A nanobody against a HIT domain-containing protein

An arginine sits on a helix near the N terminus of the target, a HIT domain-containing protein, placing a positive charge beside a patch of hydrophobic side chains. The binder is a nanobody of 115 residues. All structures and outcomes here come from structure prediction, and no binding has been measured in an experiment.

Target sequence: MTTVFTRIINGELPGRFVYRDDEVVAFLTIEPLRYGHVLVVPVEEVDRWTDLSPALWARLNEVAQQVGVAVREAFGSARAGYIIAGFDVPHTHIHVFPTDRMSEYDFSRAMAMDATDPELMDDAANRIRAALGTDAEGRPQ

Starting nanobody: EVQLVESGGGLVQAGESLRLSCAASGSIASFAVVGWYRQPPGKQREGVAAIFGEGITEYAESVKGRFAISKANAKNTVYLQMNSLRPEDTAVYYCKVEGWVRSYWGQGTQVTVSS

Residues are numbered sequentially along each chain, without an antibody numbering scheme. In the starting model, the binder's CDR2 faces the target's N-terminal region. Binder E58 forms a salt bridge with that arginine, R7, while binder F52 and I56 pack against it. In CDR3, W100 lies against target F5, I8, F27, T29, I30 and L39, and V101, R102 and S103 make hydrogen bonds around target E31, F107 and D88. CDR1 reaches target V4 and D114.

A script chooses the mutations, all in the binder. Each variant is compared with the baseline, the best design up to that point.

Variant 1. F52L with E98D is computed to be strongly unfavorable. In the baseline, the F52 ring in CDR2 covers target V4 and R7, whereas E98 in CDR3 only grazes target V4, D88 and V89. The variant has no reliable pose, so its contacts are unknown. Losing a flat ring against the arginine is a plausible cause, though E98D may contribute. The baseline stays.

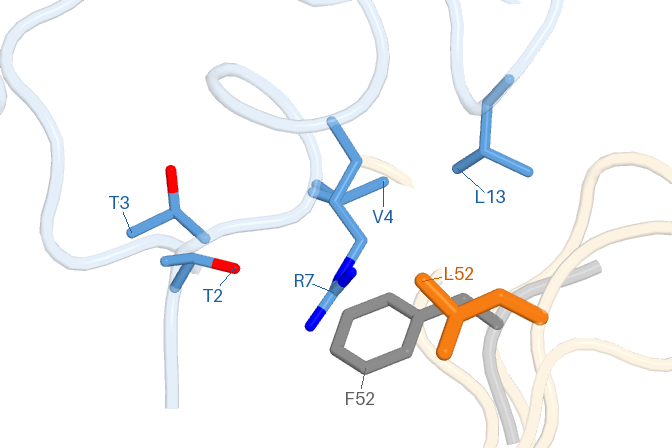
F52L near target V4, R7 and L13, with the old side chain in gray, the new one in orange and target residues in blue. Dashes in these pictures mark polar contacts in a single prediction; the text counts only contacts that most of the models share.

Variant 2. With E98Q and G99A in CDR3, the modelled interface improves. G99 hardly meets the target, but A99 packs on target E31 and M113, and binder F31 also gains M113. Q98 remains peripheral and removes a negative charge near target D88. Added packing and reduced repulsion may both outweigh the contacts that binder F52 loses with V4, and I56 with R7 and L13. Both mutations enter the baseline.

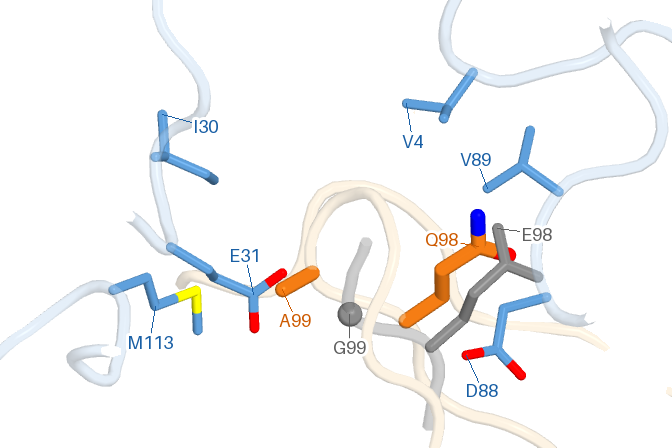
G99A and E98Q with target V4, E31, D88, V89 and M113.

Variant 3. E58D plus Y59M, in CDR2, is expected to hurt badly. The shorter D58 keeps the salt bridge to target R7 and the hydrogen bonds to T2, but no longer packs on T2. Y59 only brushes target M1, and M59 has no lasting contact. Binder F52 trades T2 for V4, and W100 loses V4. These modest shifts do not explain so large a drop. Neither mutation is kept.

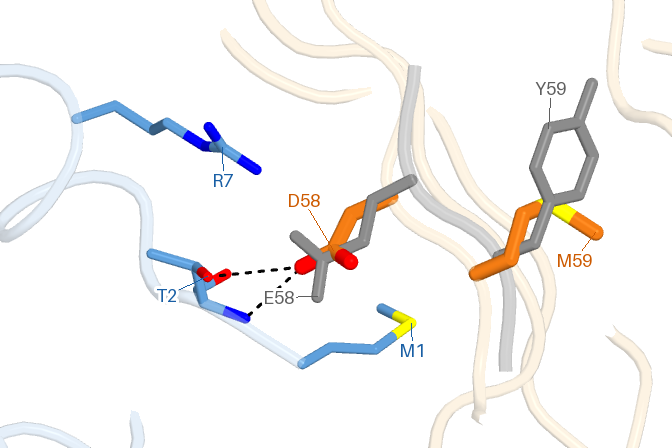
E58D and Y59M beside target M1, T2 and R7.

Variant 4. E58D paired with A99G is computed to be unfavorable. D58 again reaches target R7, but here loses both packing and hydrogen bonds with T2. Returning to glycine at 99 gives up the packing on target E31 and M113, and binder F31 leaves M113 too. New contacts from F52, I56 and W100 apparently do not compensate. Either mutation could be responsible, and the baseline stands.

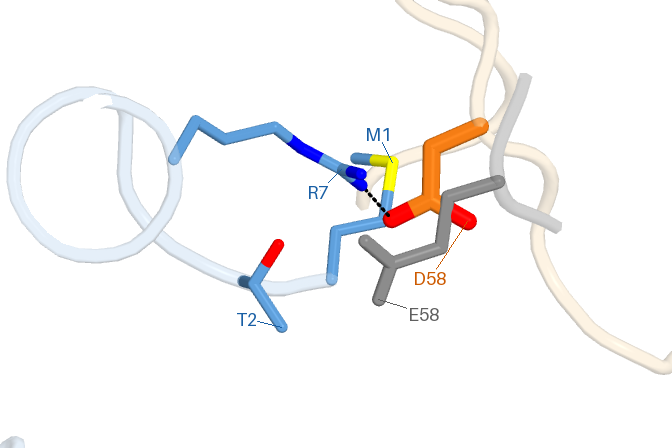
E58D with target M1, T2 and R7.

Variant 5. The modelled interface deteriorates with I56V and R102K. I56 in CDR2 packs on target E12, which the shorter valine scarcely reaches. R102 in CDR3 hydrogen-bonds to the backbone of target F107 and, through its own backbone, to E31. K102 keeps the charge but makes neither bond, suggesting that arginine's reach and multiple donors matter, although the valine may share the cost. Both are dropped.

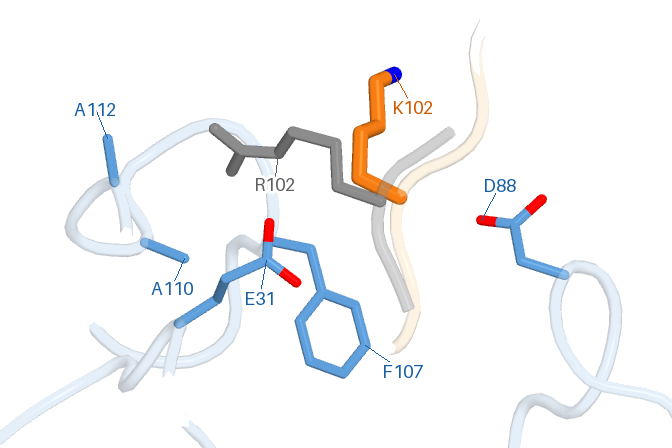
R102K among target E31, D88, F107 and A110.

Variant 6. Combining E58S and K96N is expected to hurt severely. E58 packs on target M1 and T2, hydrogen-bonds to T2 and pairs with R7, while K96 in CDR3 sits at the margin of target D88. The model cannot place this variant with confidence. Serine is too short and too neutral to replace the glutamate, which makes it the likelier cause, but K96N also removes a positive charge near an acid. The baseline is unchanged.

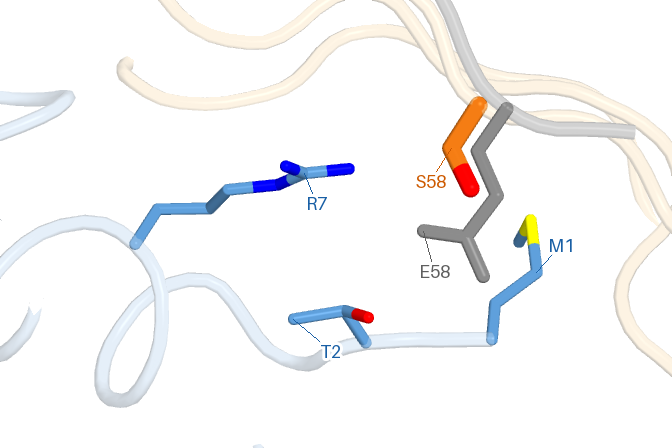
E58S next to target M1, T2 and R7.

Variant 7. Together, F52N, A99D and W100P are computed to be highly unfavorable. All three replace packing residues, and no dependable pose remains. Asparagine lacks the ring that lies on target T2 and R7, and aspartate would bring a negative charge up to target E31. Proline constrains CDR3 and offers little to the hydrophobic patch that W100 covers. Any of these could be enough, and none is kept.

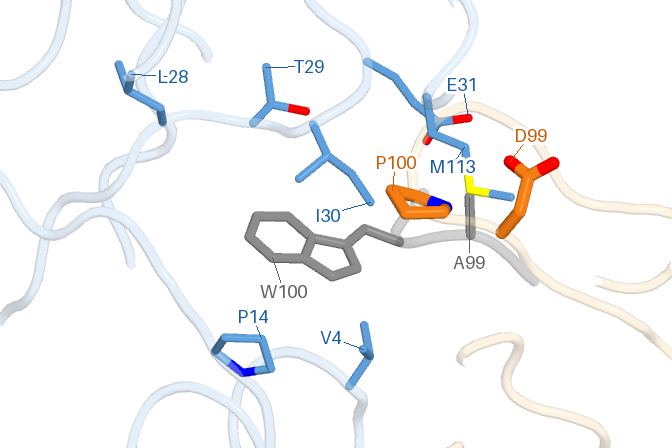
W100P and A99D, laid onto the baseline pose, with target V4, T29, I30, E31 and M113.

Variant 8. With F31W and R102E, the modelled interface deteriorates sharply. The binder's position becomes uncertain, so only the old contacts offer clues. F31 in CDR1 rests on target M113, where tryptophan may be too bulky. A glutamate at 102 cannot donate arginine's hydrogen bond to the target F107 backbone, and it could be repelled by target E31 and D88. The baseline holds.

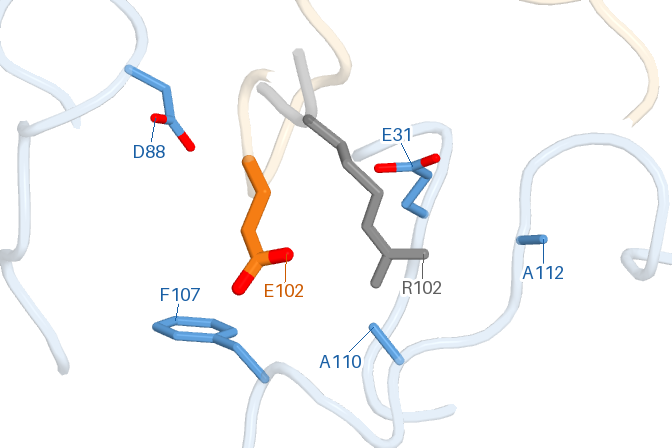
R102E with target E31, D88, F107 and A110.

Variant 9. F31L alone is expected to hurt. The phenylalanine packs on target M113, but the leucine meets target P14 and I30 instead. Binder F52, Q98 and V101 gain contacts with target V4, D88 and E31, respectively, yet the design still falls behind. This single mutation suggests that staying on M113 is worth more than those additions. F31 is retained.

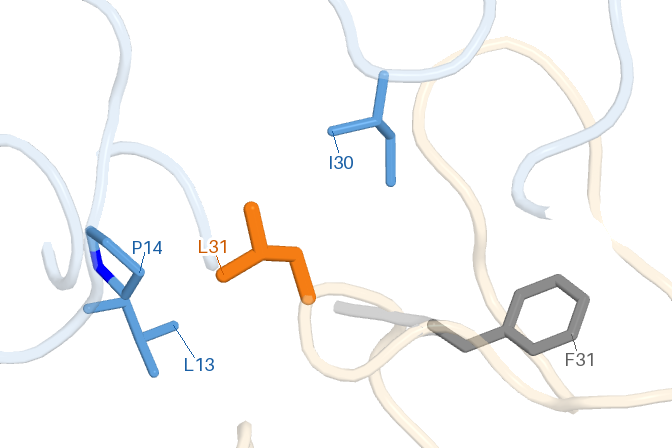
F31L with target L13, P14 and I30, the old binder laid onto the new pose.

Variant 10. E58A with V101L is computed to be very unfavorable. Alanine can make neither the salt bridge to target R7 nor the side-chain hydrogen bonds to T2. In the baseline, V101 packs on target D88 and V89 and bonds to E31 through its backbone, and a longer leucine might crowd that spot. No credible pose emerges to separate these explanations, and both mutations are discarded.

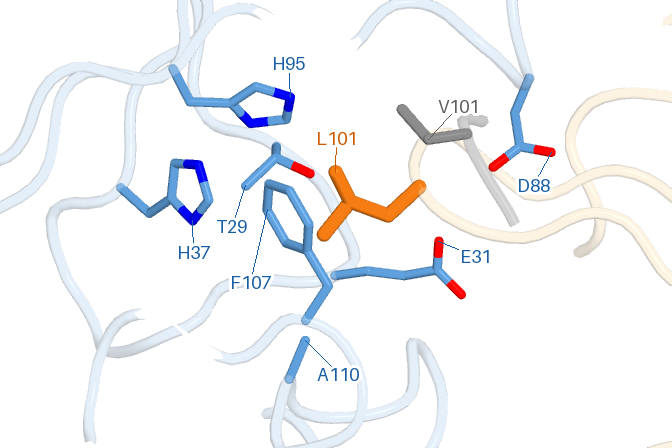
V101L among target T29, E31, D88 and F107.

Variant 11. W100L, by itself, is expected to help. Leucine keeps the tryptophan's contacts with target V4, F5, T29 and I30, while giving up I8 and F27. Binder V101 now packs on target F5, and S30 on M113, although V101 and R102 lose their backbone hydrogen bonds to E31. A smaller, nonaromatic hydrophobic side chain may let the loop settle more comfortably into this patch. L100 joins the baseline.

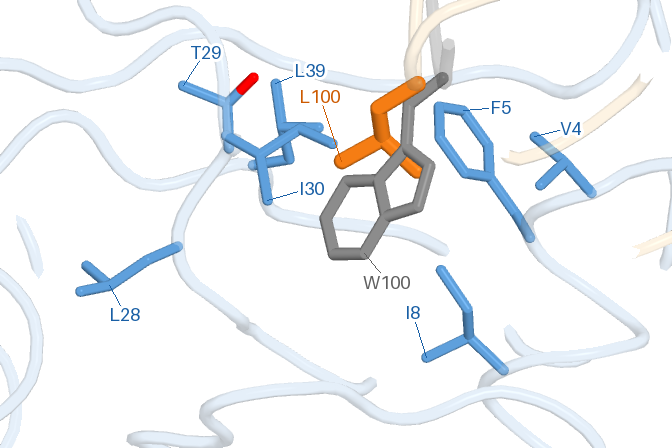
W100L against target V4, F5, I8, T29 and I30.

Variant 12. The modelled interface improves with F52Y, T57I and L100M. Y52 keeps a ring on target T2 and R7 and adds a hydrogen bond to the T2 backbone, while losing V4 and L13. M100 retains target T29 and I30 and exchanges V4 and F5 for I8, F27 and L39, probably helped by its flexible, unbranched chain. Position 57 in CDR2 has no steady target contact before or after. Binder Q98 gains target V4, and V101 loses V89. The credit cannot be divided, and all three are carried forward.

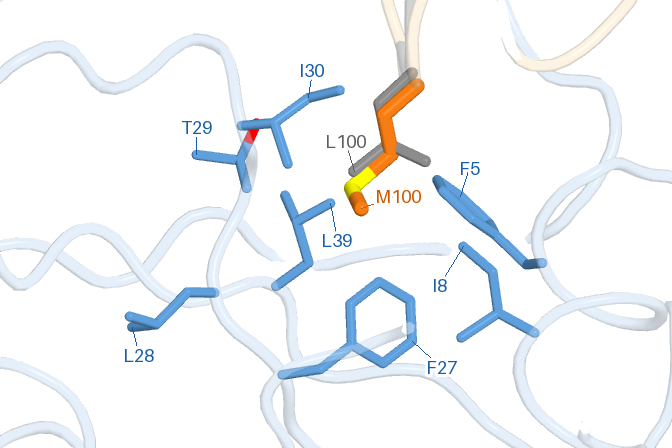
L100M with target I8, F27, T29, I30 and L39.

Variant 13. Y52N together with S103E is expected to hurt greatly. Asparagine can form hydrogen bonds, but it probably cannot reach the target T2 backbone or cover R7 as tyrosine does. S103 in CDR3 lightly touches target D88, so a glutamate there would bring like charges together. With no trustworthy pose, both explanations remain inferences. The baseline stays.

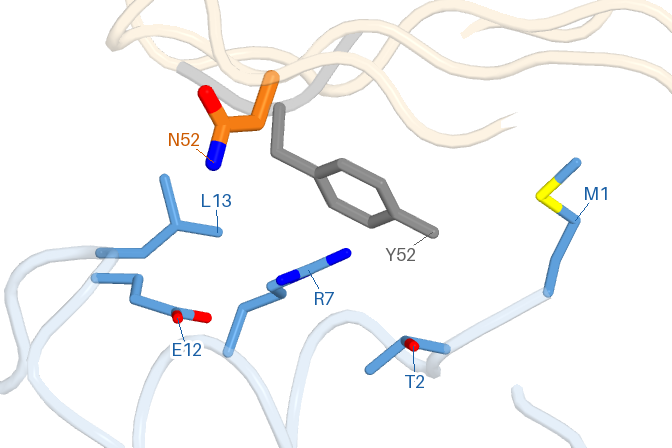
Y52N, laid onto the baseline pose, near target T2, R7 and L13.

Variant 14. Y52D, G53R and R102Y are computed to be strongly unfavorable as a set. The prediction does not settle on a binding position. Aspartate offers target R7 an opposite charge but removes the ring that packs on it. G53 in CDR2 just skims target L13, where an arginine may lack room, and tyrosine at 102 is unlikely to reproduce the bond to the target F107 backbone. All three are set aside.

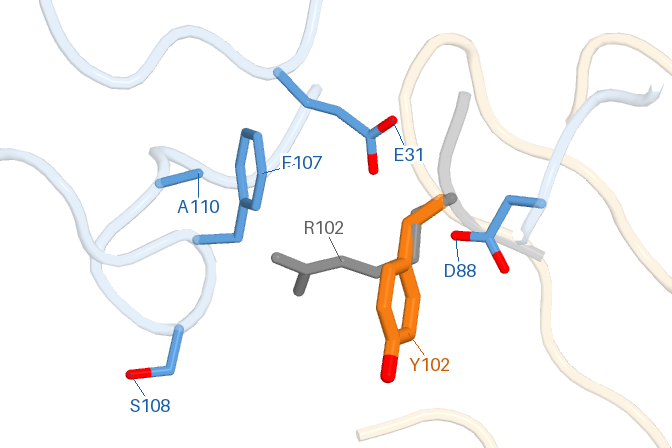
R102Y, laid onto the baseline pose, with target E31, D88, F107 and A110.

Variant 15. Under Y52W and G53Y, the modelled interface deteriorates steeply, leaving no convincing pose. Tryptophan is aromatic but larger than tyrosine, and it lacks the hydroxyl that presumably bonds to target T2. G53Y adds a second ring next door, close to target L13. Crowding or the loss of glycine's backbone freedom could account for the result. The baseline is kept.

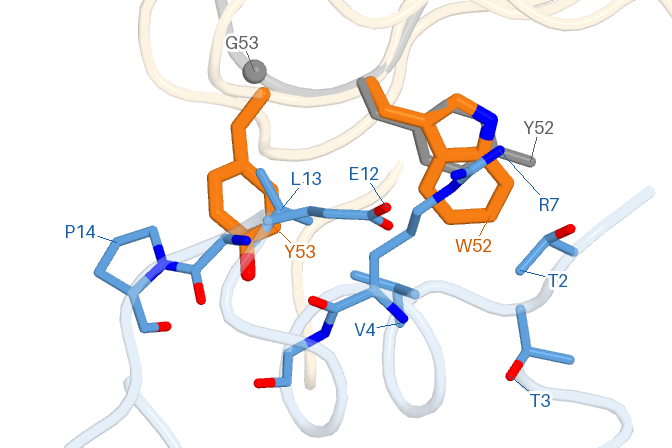
Y52W and G53Y, laid onto the baseline pose, with target T2, V4, R7 and L13.

Variant 16. S30A, F31M and A32L in CDR1 are computed to be about neutral. Position 30 stays in faint contact with target M113, and M31 packs on it as F31 does. A32 barely meets target V4 and L13, whereas L32 packs on V4 and I30. Binder S103 also gains a backbone hydrogen bond to target D88. These additions bring no net predicted benefit, so the baseline remains.

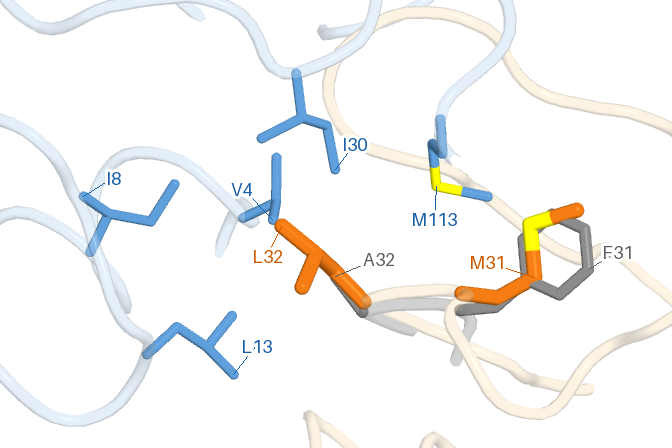
A32L and F31M with target V4, L13, I30 and M113.

The best design overall is variant 12, which differs from the start by F52Y, T57I, E98Q, G99A and W100M. It is computed to be far more favorable than the starting nanobody, and its interface is predicted with confidence.

Final nanobody: EVQLVESGGGLVQAGESLRLSCAASGSIASFAVVGWYRQPPGKQREGVAAIYGEGIIEYAESVKGRFAISKANAKNTVYLQMNSLRPEDTAVYYCKVQAMVRSYWGQGTQVTVSS

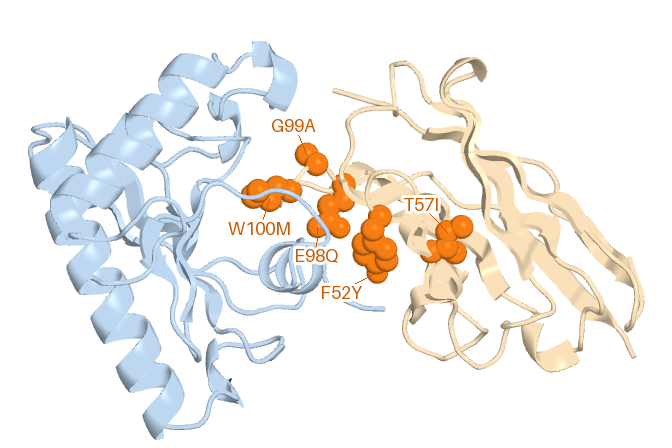
The final complex, with the target in pale blue, the binder in pale orange and side chains that differ from the start as orange spheres.

At the target's N terminus, the predictions favor glutamate at binder position 58, long enough to engage both T2 and R7, and tyrosine or phenylalanine at 52 to lie against R7. Binder I56 and V33 add packing on target E12 and V4. Across the hydrophobic patch, they favor methionine or leucine at 100, where the leucine outperforms tryptophan, with V101 alongside on target F5 and L39. Near target E31 and M113, they favor a small alanine at 99, a neutral glutamine at 98, and a residue at 31 that stays on M113, such as phenylalanine or possibly methionine. Arginine at 102 supplies the hydrogen bond to the target F107 backbone.

The predictions argue against shortening E58, removing the ring at 52, placing bulky residues at 53, replacing R102, putting proline at 100, or adding acids near target E31 and D88. Each of these warnings rests on variants with several mutations, so it is less certain than the isolated results for F31L and W100L.